# Fitting a minibinder to a CopG family protein

The surface this minibinder covers has two parts: a patch where two helices meet through a short loop, and a largely hydrophobic tail at the C-terminus. Both belong to the target, a ribbon-helix-helix protein of the CopG family from Rothia nasimurium.

Target sequence: MATKKNPAMRRISFNLKEETQQELERLAKTTRIKKTELIKLMIEKNSHLASELNISARKNGQYTNYTNLFIPSEDYENLSNIANESEDESAKVGTVVRGIIEYSLWKKNFLPIF

Starting binder, 79 residues: NLEEEVENRAREIIEKFGLSKEDAERLFRILRNFKKLVKGDLRLIRLLLVEIESVPPEEIKEYLKKVDEKIKEALAEQQ

All structures and outcomes here are computed predictions, untested by experiment. Each step makes one or two substitutions in the reference, the best binder so far.

## Helix 3 between patch and tail

Problem: Binder E51, on helix 3, rests against target F110 and L111 and hydrogen-bonds to their backbone. Would E51H tighten or loosen the grip on the target?

Solution: Likely neither, by prediction, so the reference stays. Histidine keeps both backbone bonds and adds one to target K108, while contacts elsewhere come and go. It seems able to fill glutamate's role.

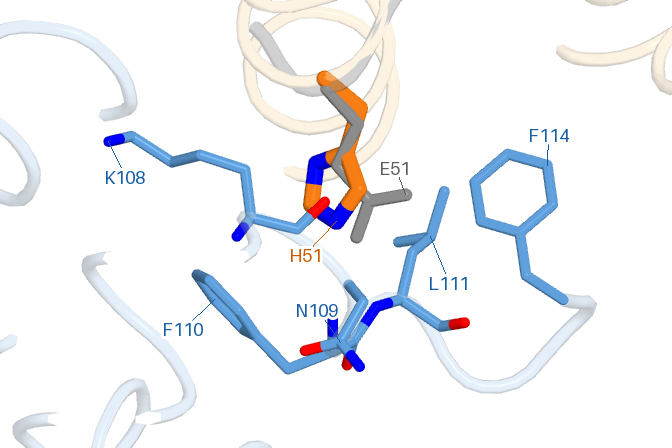
E51H beside target K108 to L111 and F114, with the old side chain gray, the new one orange and target residues blue. Throughout, dashed lines are the polar contacts of just the one model drawn; the discussion ignores those that don't recur across predictions.

Problem: Binder L47, on helix 3, nestles among target L27, T31, I33, L38, F110 and L111, while binder A74, on helix 4, touches target I113. Explain briefly how L47I with A74L changes binding.

Solution: The pair sharply erodes predicted binding and leaves no reliable pose. Isoleucine's branch near the backbone may fit the pocket poorly, though either substitution could be responsible.

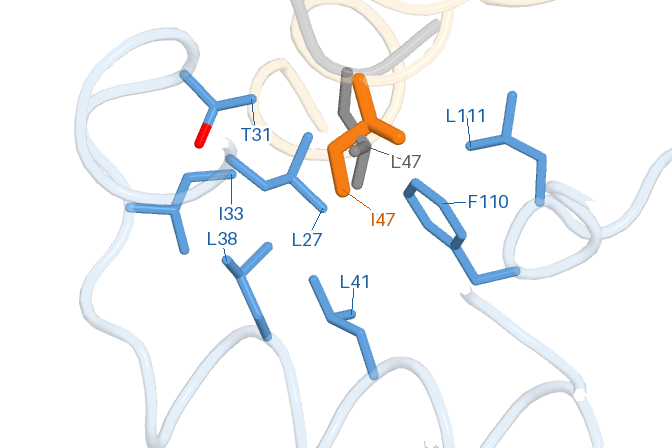
L47I among target L27, T31, I33, L38, L41, F110 and L111.

Problem: What happens to binding when that same pocket leucine alone is replaced, in L47F?

Solution: Binding is predicted to deteriorate greatly. The binder cannot be placed with confidence, perhaps because the ring is too bulky for a pocket that accommodates leucine.

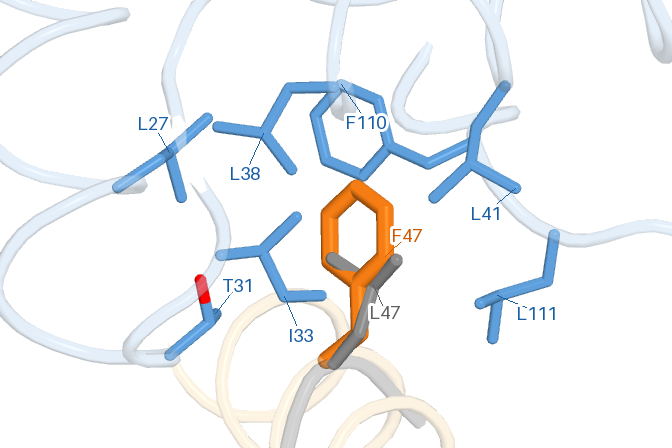
L47F among target L27, T31, I33, L38, L41, F110 and L111.

Problem: Would E51A, replacing the glutamate that bonds to the backbone of target F110 and L111, tighten or loosen the grip?

Solution: Loosen it, the prediction says. No trustworthy pose emerges, but alanine's side chain cannot hydrogen-bond, which plausibly costs an anchor on the tail.

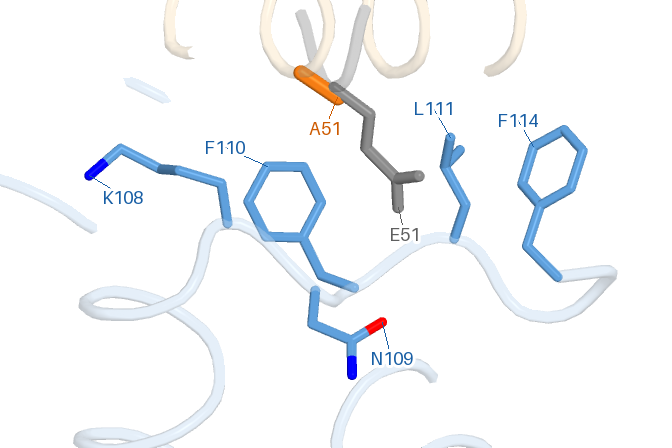
E51A beside target K108 to L111 and F114.

## Around the hydrophobic tail

Problem: Binder A74 offers only a methyl group to target I113. How does A74I change binding?

Solution: It boosts predicted binding and becomes the reference. Isoleucine still touches target I113, and binder F34 now does too, suggesting snugger hydrophobic packing around the tail.

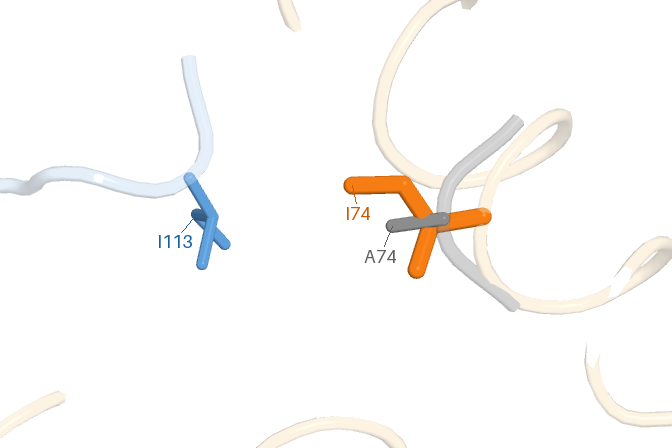
A74I next to target I113.

Problem: Binder E51 now touches target N109 as well as bonding to the backbone of target F110 and L111. What happens when the binder carries E51L?

Solution: Modelled binding deteriorates. Leucine lies against target K108, F110 and L111 without hydrogen bonds, and binder F34 and L48 lose target F114. Greasy contact apparently cannot replace those bonds.

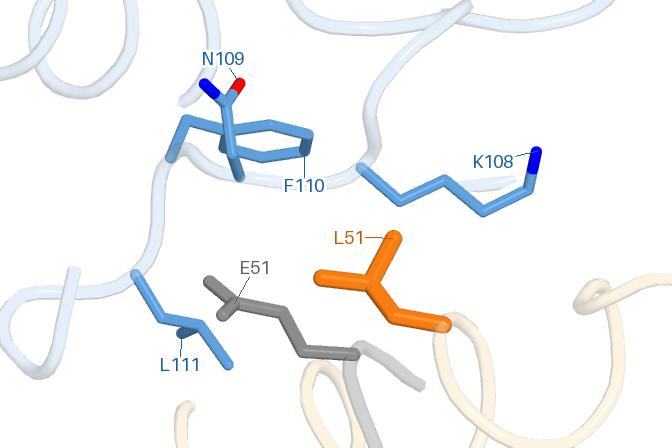
E51L beside target K108 to L111.

Problem: Binder L48, on helix 3, leans on target L111 and F114. Would L48I tighten or loosen the grip?

Solution: It is predicted to loosen it. Isoleucine touches the same residues, so the contacts do not explain the loss; side-chain shape may matter.

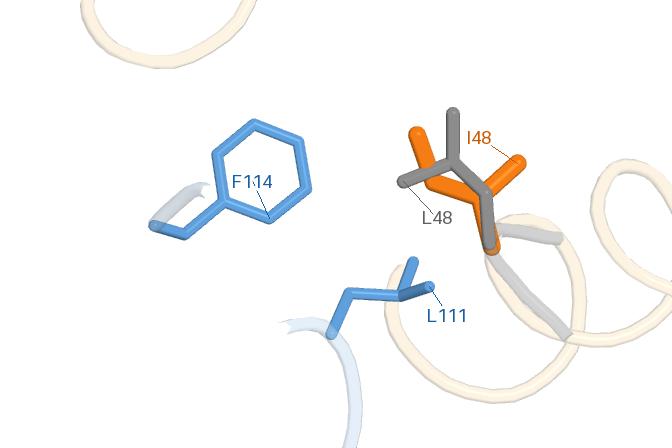
L48I against target L111 and F114.

## The loop between the target's helices

Problem: Binder R46, on helix 3, touches target T31 and the likewise positive R32, and hydrogen-bonds to the threonine's backbone. Explain briefly how R46L changes binding.

Solution: It greatly boosts predicted binding and joins A74I in the reference. Leucine gives up the hydrogen bond but still touches target T31. On helix 1, binder L2 now meets target R32, and binder E5 forms a salt bridge with it. Removing charge repulsion probably lets that arginine settle against the binder.

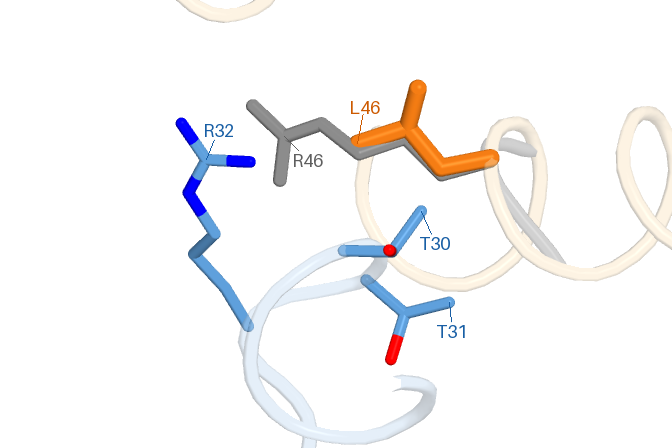
R46L beside target T30, T31 and R32.

## The helices flanking the tail

Problem: On helix 4, binder V67 touches target F114 and binder I74 touches target I113. What happens to binding with V67I and I74K together?

Solution: Binding is expected to improve, and both enter the reference. Binder I67 still meets target F114, while the lysine only grazes target I113. The larger isoleucine may cover the ring better, and lysine may suit an exposed edge, but neither is tested alone.

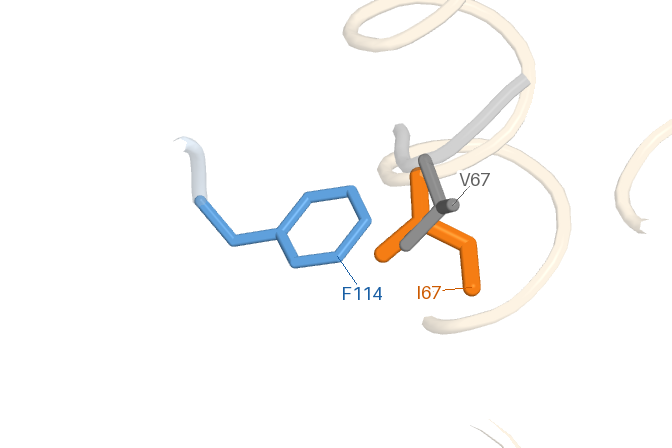
V67I against target F114.

Problem: Binder F34, on helix 2, touches target L111, I113 and F114, and binder E51 holds the tail's backbone. Would F34W with E51D tighten or loosen the grip?

Solution: Loosen it severely, by prediction. Tryptophan keeps only target I113, and aspartate touches target L111 without the backbone bonds. The ring may be too large, the acid too short, or both.

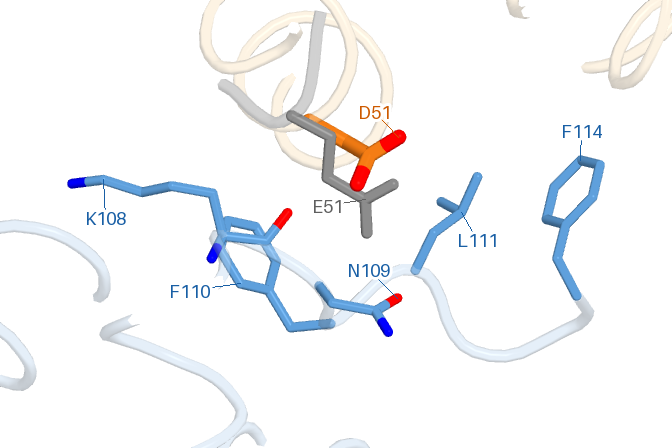
E51D beside target K108 to L111 and F114.

Problem: Binder L44, on helix 3, lightly brushes target I33, L41 and L111, while binder E51 bonds to the tail. How does L44K with E51K change binding?

Solution: The pair badly erodes computed binding, and no dependable pose remains. Two lysines may be unwelcome on a hydrophobic surface bordered by positive charges, though their effects cannot be separated.

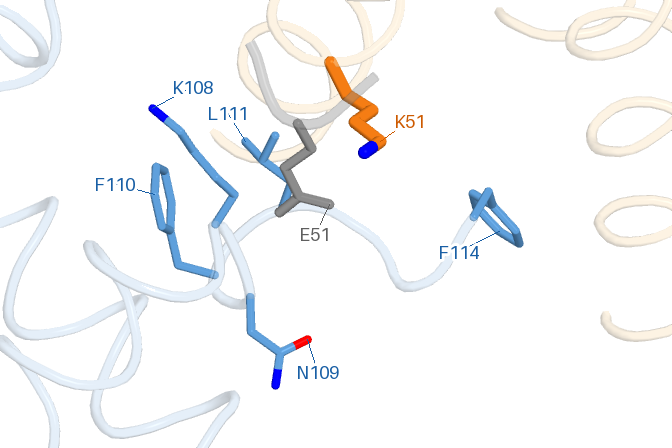
E51K beside target K108 to L111 and F114.

Problem: Binder K70, on helix 4, lies against target F114. What happens when the binder carries K70F?

Solution: Predicted binding stays about level, and the reference keeps its lysine. Phenylalanine reaches target I113 as well as F114, but lysine's long carbon chain may already supply the useful packing.

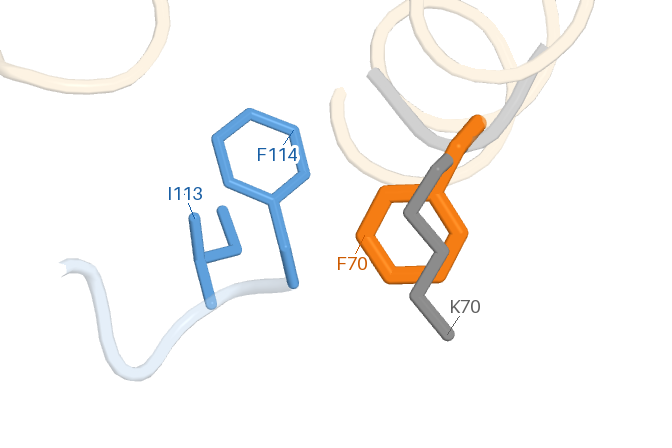
K70F near target I113 and F114.

## Along the length of helix 3

Problem: Binder S54 touches target K108, a helical turn from where binder E51 bonds to the tail. Would E51D with S54L tighten or loosen the grip?

Solution: The modelled grip loosens greatly. Leucine keeps the contact with target K108, but aspartate hardly reaches the tail. Lost backbone bonds are a likely cause, although no step isolates E51D.

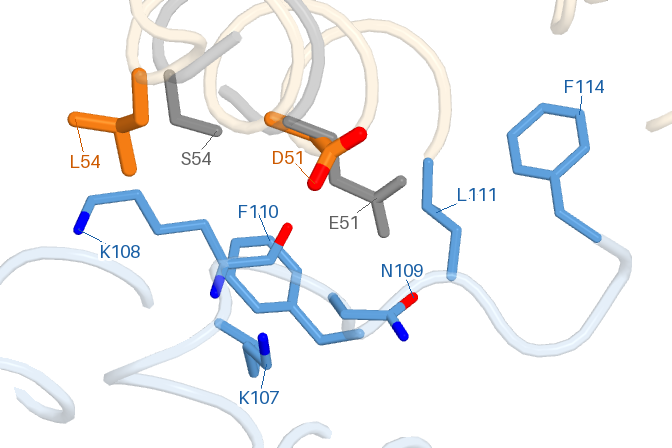
E51D and S54L beside target K107 to L111 and F114.

Problem: Binder R9, on helix 1, skims target T30, and binder L44 skims target I33, L41 and L111. Explain briefly how R9A with L44Q changes binding.

Solution: The pair erodes predicted binding. Alanine makes no lasting contact, and glutamine only brushes target I33 and L111. Such faint contacts explain little, though a polar group may sit poorly beside the hydrophobic patch.

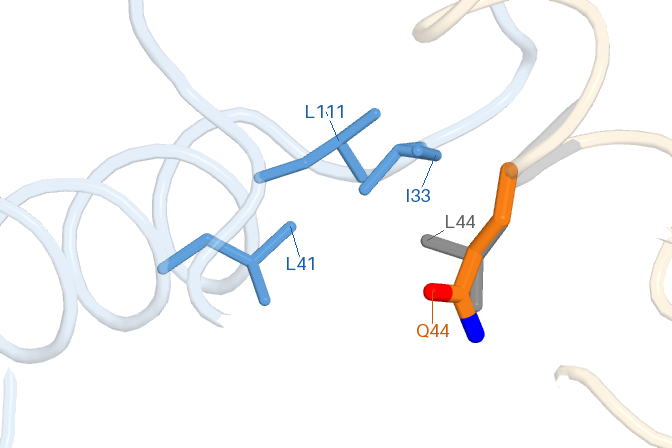
L44Q near target I33, L41 and L111.

Problem: What happens to binding when L48V replaces the leucine resting on target L111 and F114?

Solution: Binding is expected to deteriorate. Both contacts survive, so they offer no explanation. Valine, like isoleucine, branches near the backbone, which may suit the helix or the packing less well.

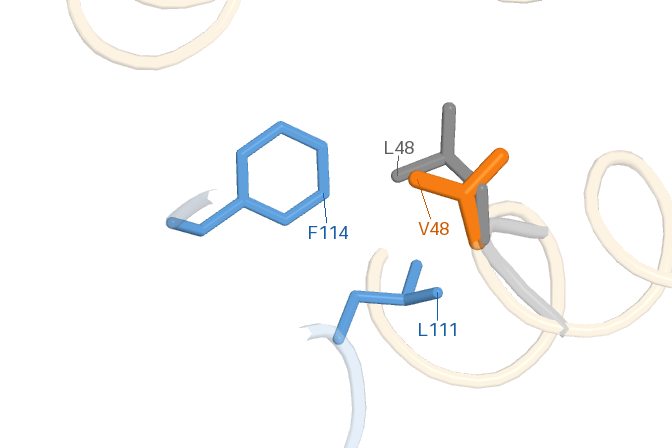
L48V against target L111 and F114.

Problem: Binder R43 lies along target T31, R32 and I33. Would R43Y tighten or loosen the grip?

Solution: Loosen it sharply, according to the prediction. Tyrosine keeps target R32 and I33 but loses T31, a small change for so large a drop. A rigid ring may follow the loop less well than flexible arginine.

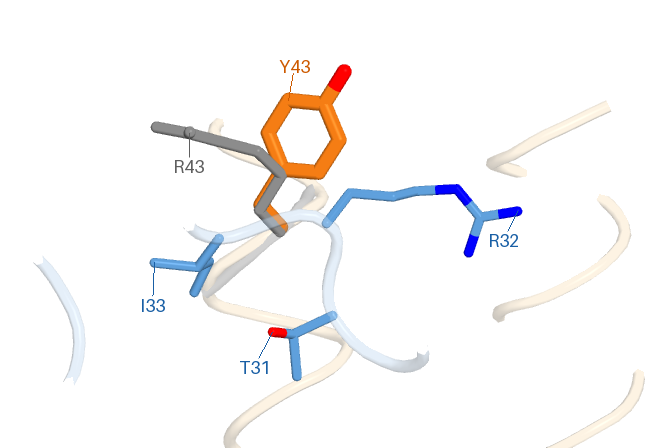
R43Y beside target T31, R32 and I33.

## The whole interface

The best design carries R46L, V67I and A74K, the last reached by way of isoleucine. It is predicted to bind far better than the starting binder, with a confidently modelled interface.

Final binder: NLEEEVENRAREIIEKFGLSKEDAERLFRILRNFKKLVKGDLRLILLLLVEIESVPPEEIKEYLKKIDEKIKEKLAEQQ

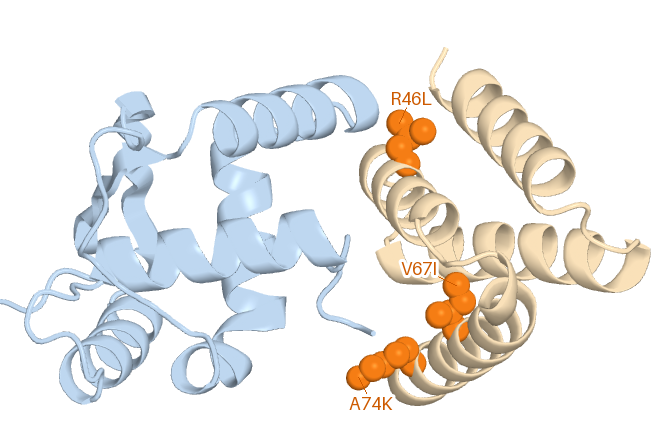
The final complex, with the target pale blue, the binder pale orange and side chains that differ from the start as orange spheres.

The predictions favor an interface carried by binder helix 3: leucine at 47 in the pocket between patch and tail, leucine at 48 against target L111 and F114, and a side chain at 51 that hydrogen-bonds to the tail's backbone, as glutamate and histidine do. Beside target R32, they favor leucine over arginine at binder position 46, with binder E5 supplying an opposite charge, yet prefer arginine to tyrosine at 43. Binder F34, I67, K70 and I71 surround target F114 with nonpolar surface, and an extra ring at 70 brings no clear gain.

They disfavor phenylalanine at binder position 47, isoleucine or valine at 48, and alanine or leucine at 51. Evidence from paired substitutions is less certain, but suggests caution with aspartate or lysine at 51, isoleucine at 47, tryptophan at 34 and polar side chains at 44.